Designing a minibinder against a putative phosphatase domain from Bacillota

The starting design was a 91-residue minibinder of three helices, which lay against its target mainly through the first and third. The target was the putative phosphatase C-terminal domain of a histone macro H2A1-like protein from Bacillota. All structures and outcomes here were computed, and none was checked by experiment.

Target sequence: MDYKPSKTTALAFAFALELDVDETKDFIGRAGFALSHSSKFDVIVEYFLVNRNYDVFELNEVLFAFDQPLIGA

Starting binder sequence: SKSKKEQFIENFFDFIDAASYYESLKRRSGGGGGSDSTAIRIALAEIKKYLARFIAILIELREEEENENKKKLYSKAISMAEKLLAALNAA

A model of the two together, with the target as the first chain:
């Protein structure tokens, strides 16, 4: 049985807590995840973090438009 | 005292560590082992304790939050955590 959260769940917490980019990378890194520039999902998420836009509804609209997994699922 | 953000992060990793230890004990013992059975029961109790604390922290974060979308995220996390705790208690 694996109690670790998914990447999208870990990111949902990061957005809810309004962690900056460095805090978010550290937080999800401790859970075994990373943000990279090779994934559309990661680029979109990092863009929102860099701009301090923590509106998860808006983030999910952009993710949906690019056929990416949604945060909080 | 620590901020709610710091409390959340600490409890989150305490939970992950407790769960990881429990899983390692389960794999090593293969079931029915002597002193490992006691350690497994203790580790399971720790998981339940940290999960209950996690729920409490999430409820406090939601009550302090003004953004409706963030409140929804906290509510979903609370629901998921409560379901997991109930499942652990029923087993």
């Amino acid at each position: 049985m694996d109690y670790k959260p998914s990447k999208t769940t870990a990111l949902a917490f990061a957005f809810a807590l309004e962690l900056d980019v460095d805090e978010t990378k550290d937080f999800i890194g401790r859970a075994g995840f990373a943000l990279s520039h090779s994934s559309k999902f990661d680029v979109i998420v990092e863009y929102f973090l860099v701009n301090r836009n923590y509106d998860v509804f808006e983030l999910n609209e952009v993710l949906f438009a690019f056929d990416q997994p949604l945060i909080g699922a | 005292s620590k901020s709610k953000k710091e409390q959340f992060i600490e409890n989150f990793f305490d939970f992950i560590d407790a769960a990881s230890y429990y899983e390692s004990l389960k794999r090593r013992s293969g079931g029915g082992g002597g002193s490992d059975s006691t350690a497994i029961r203790i580790a399971l109790a720790e998981i339940k304790k940290y999960l209950a604390r996690f729920i409490a922290i999430l409820i406090e974060l939601r009550e302090e939050e003004e953004n409706e979308n963030k409140k929804k995220l906290y509510s979903k996390a609370i629901s998921m955590a409560e379901k997991l705790l109930a499942a652990l208690n029923a087993a």

On the binder's first helix, Phe8, Ile9, Phe12 and Phe13 gathered around the target's Phe27, and Phe8 also reached the target's Phe13 and Leu17. Farther along, the binder's Phe15, Ala19 and Glu23 met the target's N-terminal loop at Tyr3 and Met1. The third helix rested against the target's Ala12, Phe13 and Ala16, while its Lys70 formed a salt bridge with the target's Glu18. Each trial changed the current lead, meaning the best design up to that point, and was judged against it.

Trial 1. The replacement was glutamate 23 to histidine, in the binder's first helix. The glutamate had rested against the target's Met1 and hydrogen-bonded to its backbone. The change was predicted to be damaging, and the starting design remained the current lead. The variant could not be placed on the target with confidence, so its contacts were unknown. Possibly the shorter, stiffer histidine could not reproduce the hold on the end of the target chain.

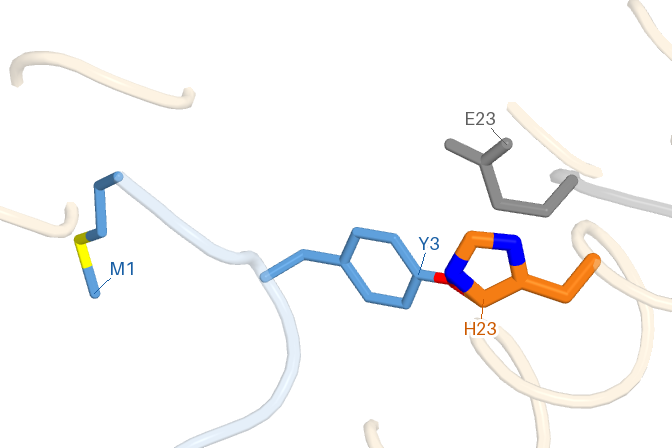
Binder glutamate 23 to histidine, with the old side chain in gray, the new one in orange, and the target's Met1 and Tyr3 in blue. Here and below, any dashes link polar atoms that lie close in one sampled model; the text counts only contacts that most of the models share.

Trial 2. Alanine 19 to isoleucine altered a first-helix position whose methyl group had touched the target's Tyr3. This was predicted to be advantageous, and Ile19 was carried forward. The isoleucine lay against both Tyr3 and Lys4, and the binder's Phe12 and Ile16 now reached the target's Ala31. Meanwhile the binder's Phe15 left Tyr3, and its Glu23 came close to the similarly charged target Asp2. A larger hydrophobic side chain probably filled the space beside the loop well enough to outweigh those costs.

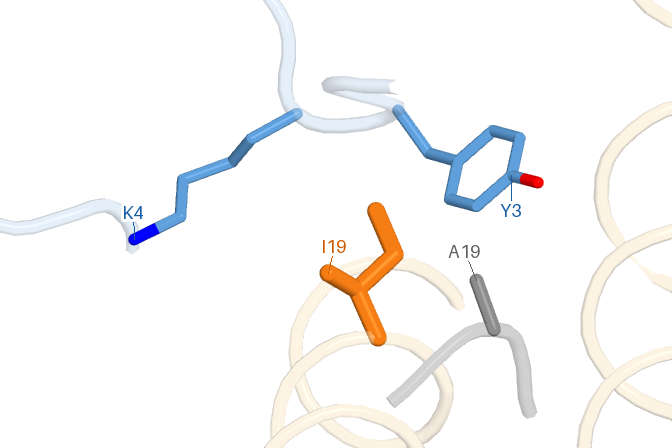
Binder alanine 19 to isoleucine, beside the target's Tyr3 and Lys4.

Trial 3. In the third helix, lysine 76 to arginine changed a residue that had hydrogen-bonded to the backbone of the target's Gly72 and Ala73. The replacement was predicted to be tolerated, with no real gain, and was not kept. Arginine held the bond to Gly72 only. Elsewhere, the binder's Ile16 picked up the target's Arg30 and its Phe12 lost Ala31. Both side chains are long, positive hydrogen-bond donors, which may have made them nearly interchangeable here.

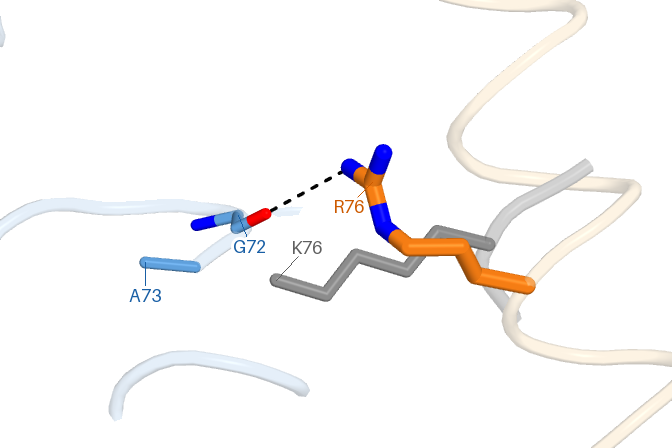
Binder lysine 76 to arginine, near the target's Gly72 and Ala73.

Trial 4. Phenylalanine 15 to tyrosine added a hydroxyl to a first-helix ring that, in the current lead, lay against the target's Pro5. The prediction was that this was advantageous, so Tyr15 was retained. The tyrosine packed against the target's Tyr3 and hydrogen-bonded to its backbone, and the binder's Leu84 gained contact with Met1. Loops often leave backbone groups free to pair, and the hydroxyl likely took advantage of one while the ring still supplied packing.

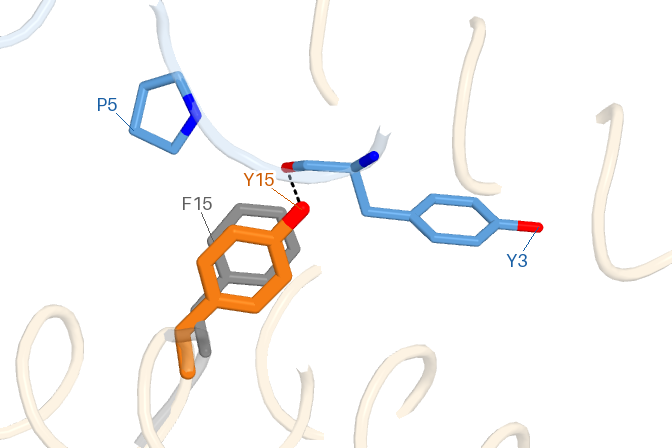
Binder phenylalanine 15 to tyrosine, with the target's Tyr3 and Pro5.

Trial 5. Three replacements came together: lysine 5 to arginine in the first helix, and lysine 76 to asparagine and leucine 84 to alanine in the third. Lys5 had rested on the target's Leu17, Lys76 had only grazed Gly72 and Ala73, and Leu84 had covered Met1 and Tyr3. The set was predicted to be damaging and was dropped. Arg5 kept Leu17, hydrogen-bonded to its backbone and formed a salt bridge with the target's Glu23. Asn76 bonded to the backbone of Gly72 and Ala73, while Ala84 kept Tyr3 but lost Met1. Reduced hydrophobic cover at position 84 may have outweighed the new polar contacts, but no single replacement could be blamed.

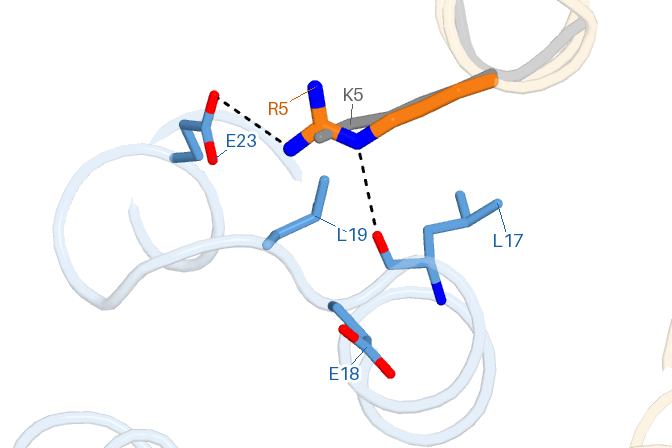
Binder lysine 5 to arginine, with the target's Leu17, Glu18, Leu19 and Glu23.

Trial 6. Lysine 5 to phenylalanine was tried alone, at the first-helix position that leaned on the target's Leu17. It was predicted to be severely damaging and was discarded. No reliable bound arrangement emerged. The target's Glu18 and Glu23 lay nearby, so a rigid, uncharged ring may have suited this partly acidic spot much less than a flexible, positive chain.

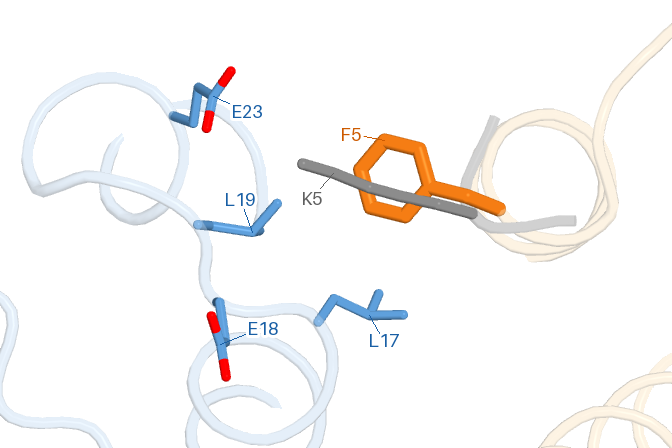
Binder lysine 5 to phenylalanine, near the target's Leu17, Glu18, Leu19 and Glu23.

Trial 7. The replacement isoleucine 16 to proline fell within the first helix, where the isoleucine had contacted the target's Pro5 and Ala31. The predicted effect was highly damaging, and the current lead stood. Here too the position of the binder was uncertain. Proline lacks the backbone amide hydrogen that a helix needs, so it probably distorted the helix carrying much of the interface, besides removing the isoleucine's packing.

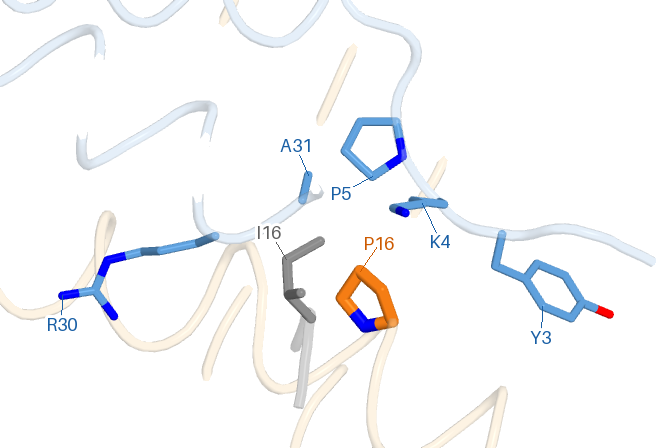
Binder isoleucine 16 to proline, with target residues including Pro5, Arg30 and Ala31.

Trial 8. Lysine 70 to glutamate reversed a charge in the third helix. The lysine had packed against the target's Ala16, hydrogen-bonded to its backbone and paired with Glu18. This reversal was predicted to be damaging, and Lys70 stayed. Glutamate kept the packing on Ala16 but lost both polar interactions, and the binder's Ile16 slipped off Pro5. The likely explanation was that a carboxylate can neither pair with another acid nor donate a hydrogen bond to a backbone carbonyl.

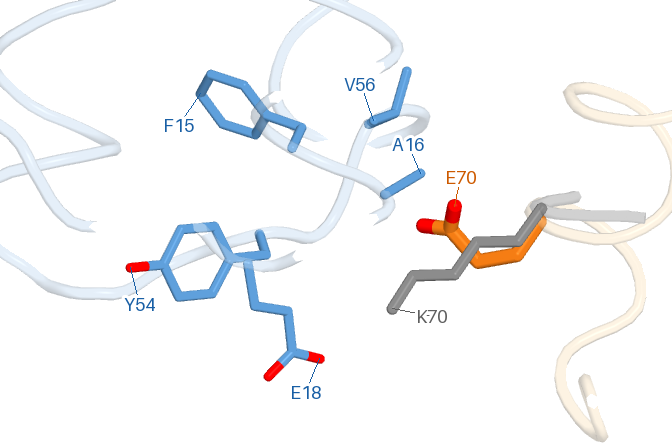
Binder lysine 70 to glutamate, with target residues including Ala16 and Glu18.

Trial 9. Lysine 5 to leucine again changed the first-helix residue resting on the target's Leu17. It was predicted to be damaging, though less so than phenylalanine, and was not adopted. Leucine still touched Leu17, so the contacts did not explain the decline. Losing a positive charge near the target's acidic residues may have mattered in both cases, although arginine had kept that charge in trial 5 without rescuing its set.

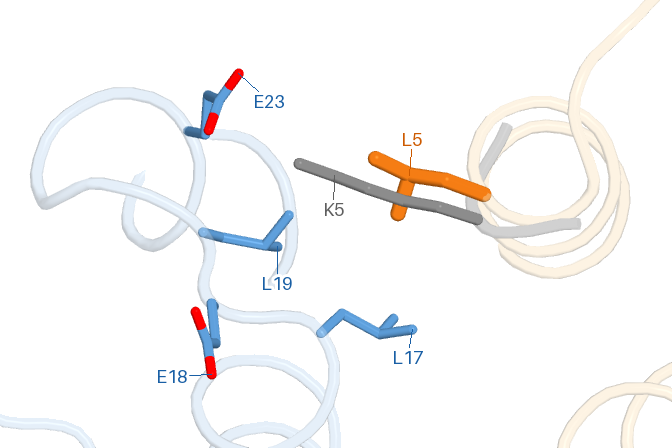
Binder lysine 5 to leucine, beside the target's Leu17, Glu18, Leu19 and Glu23.

Trial 10. This trial combined phenylalanine 13 to tyrosine, phenylalanine 54 to methionine and alanine 87 to aspartate, one in each helix. The binder's Phe13 had lain against the target's Phe27 and Arg30, Phe54 had made no consistent contact, and Ala87 had just brushed Met1. Together they were predicted to be advantageous, and all three entered the current lead. Tyr13 kept the same partners, Met54 reached the target's Phe13, and Asp87 lightly touched Tyr3. The binder's Phe12 also moved from Pro5 onto the target's Phe13, and Leu73 gained Val56, while Lys5 lost Leu17 and Tyr15 shifted its packing from Tyr3 to Pro5. Better burial of the target's Phe13 was a plausible cause, but the credit belonged to the group.

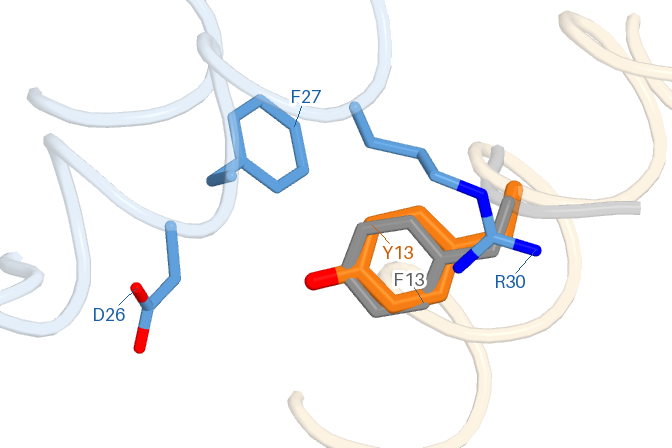
Binder phenylalanine 13 to tyrosine, with the target's Asp26, Phe27 and Arg30.

Trial 11. Lysine 72 to arginine affected a third-helix residue with no lasting target contact. The change was predicted to be tolerated, leaving the current lead as it was. Arginine reached the target's Phe57, but this contact at the edge of the interface apparently added little.

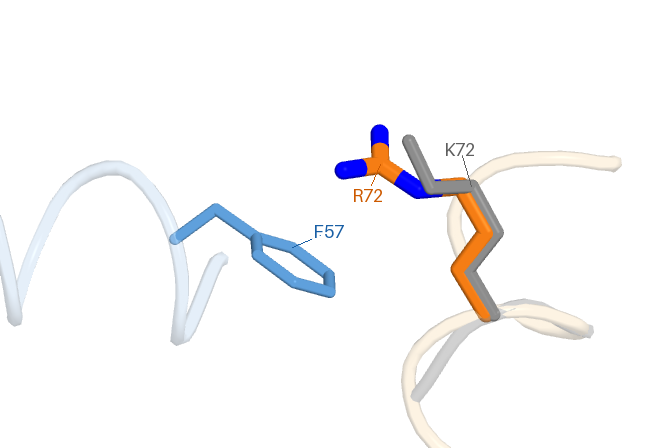
Binder lysine 72 to arginine, near the target's Phe57.

Trial 12. The first helix received lysine 5 to alanine, phenylalanine 12 to glycine and aspartate 17 to tyrosine. In the current lead, Lys5 had touched the target's Leu19 and paired with its Glu23, Phe12 had sat among the target's Phe13, Phe27 and Ala31, and Asp17 had paired with Arg30. The combination was predicted to be very damaging and was set aside. No dependable complex was obtained. Exchanging a central aromatic ring for glycine probably left a cavity and loosened the helix, but the salt-bridging side chains were removed too, and the effects could not be separated.

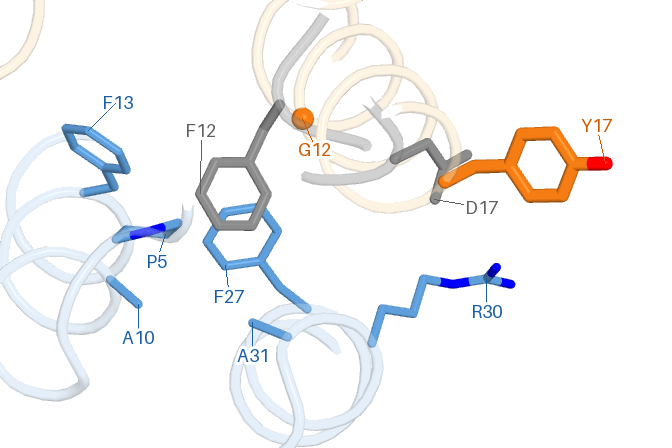
Binder phenylalanine 12 to glycine and aspartate 17 to tyrosine, with target residues including Phe13, Phe27, Arg30 and Ala31.

Trial 13. Serine 75 to alanine changed a third-helix position that had no regular partner on the target. It was predicted to be tolerated, without improvement, and was not carried forward. Alanine likewise stayed clear of the target, though the binder's Leu73 gained Phe57. Swapping small side chains outside the interface presumably altered little.

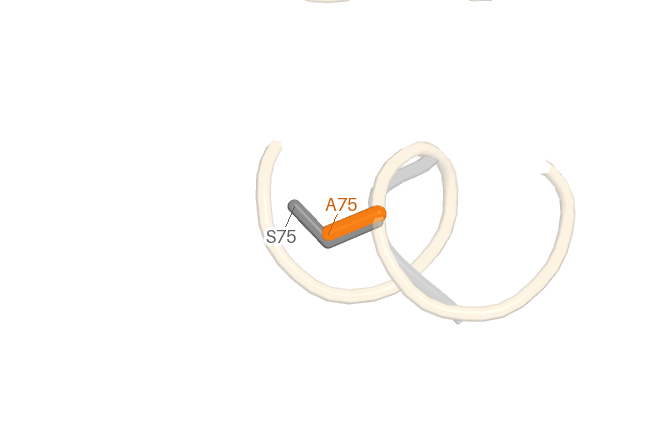
Binder serine 75 to alanine, with no target residue close enough to be drawn.

Trial 14. Aspartate 14 to lysine reversed the charge of a first-helix residue that had not steadily touched the target. The predicted effect was neutral, and Asp14 remained. Lysine found no partner either. Compared with trial 8, this suggested that a charge mattered mainly where it had something to pair with.

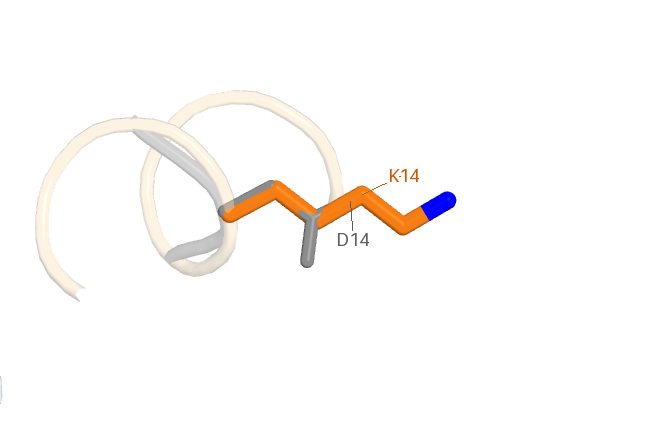
Binder aspartate 14 to lysine, with no target residue near enough to be shown.

Trial 15. The replacements were aspartate 17 to serine, leucine 61 to phenylalanine and lysine 76 to arginine, one per helix. Asp17 had paired with the target's Arg30, Leu61 had skimmed Leu17, and Lys76 had lain against Gly72 and bonded to its backbone. As a group they were predicted to be tolerated, and none was kept. Ser17 lost the salt bridge, Phe61 settled against Leu17, and Arg76 touched Phe57 and bonded to the backbone of Ile71 and Gly72. The gains may have offset the loss, or these contacts may each have counted for little.

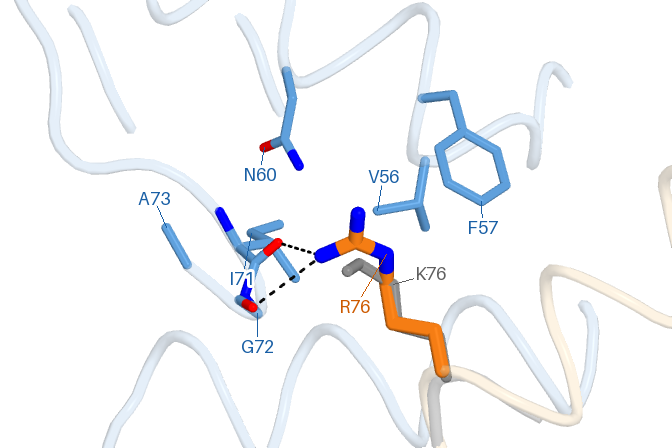
Binder lysine 76 to arginine, with target residues including Phe57, Ile71 and Gly72.

Trial 16. Lysine 72 to arginine, alanine 77 to leucine and leucine 88 to methionine were made together in the third helix. Lys72 had lacked a steady partner, Ala77 had touched the target's Phe13, and Leu88 had touched Tyr3. This set was predicted to be advantageous, and all three were retained. Leu77 spanned the target's Ala12 and Phe13, Met88 stayed on Tyr3, and Arg72 made no steady contact. The binder's Ile47 gained Tyr3 and its Phe12 regained Pro5, while Met54 left the target's Phe13, Tyr15 left Pro5 and Lys76 stopped packing against Gly72. Since Arg72 alone had been neutral, the gain probably involved the other two. Leucine filling the space over the small Ala12 was a reasonable explanation, though it was never tested alone.

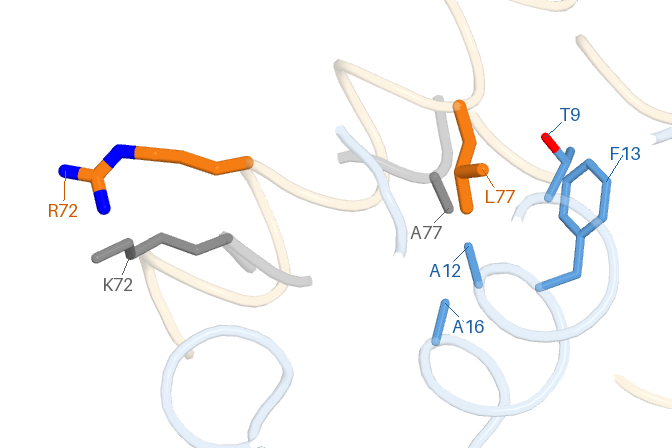
Binder alanine 77 to leucine and lysine 72 to arginine, with the target's Thr9, Ala12, Phe13 and Ala16.

The design from trial 16 was the best overall. It carried Tyr13, Tyr15, Ile19, Met54, Arg72, Leu77, Asp87 and Met88, and its confidently modelled interface was predicted to be far better than that of the starting design.

Final binder sequence: SKSKKEQFIENFYDYIDAISYYESLKRRSGGGGGSDSTAIRIALAEIKKYLARMIAILIELREEEENENKKRLYSKLISMAEKLLADMNAA

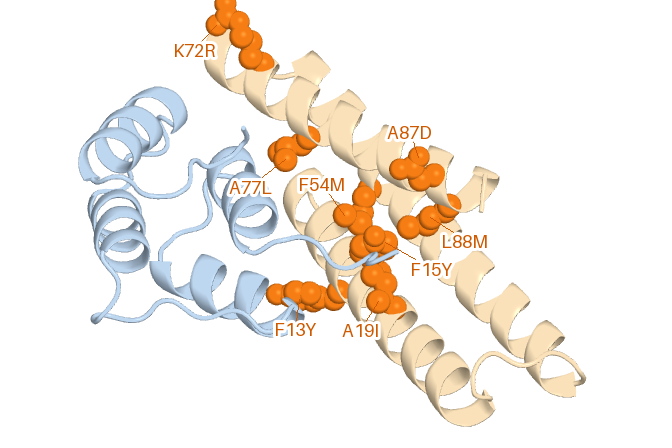
The final complex, with the target in pale blue, the binder in pale orange and the side chains that differ from the start as orange spheres.

For this target, the predictions favored broad hydrophobic cover of the helical face around its Ala12, Phe13, Leu17 and Phe27. The binder supplied this with aromatic rings at positions 8, 12 and 13 and aliphatic side chains at 9, 16, 73 and 77, although Tyr13 and Leu77 succeeded only within groups. The target's N-terminal loop offered the clearest single gains: a larger hydrophobe at binder position 19, against Tyr3 and Lys4, and a tyrosine at 15, bonded to the Tyr3 backbone. Around the rim, the predictions favored lysines at binder positions 5 and 70, facing the target's Glu23 and Glu18, and glutamate over histidine at binder position 23, despite the nearby target Asp2.

The predictions disfavored proline within the first helix, an acid at binder position 70, and leucine or phenylalanine at position 5. Shrinking positions 12 or 84 was also suspect, on the weaker evidence of combined replacements. Binder positions 14, 72, 75 and 76 accepted the single replacements tried, with no predicted benefit.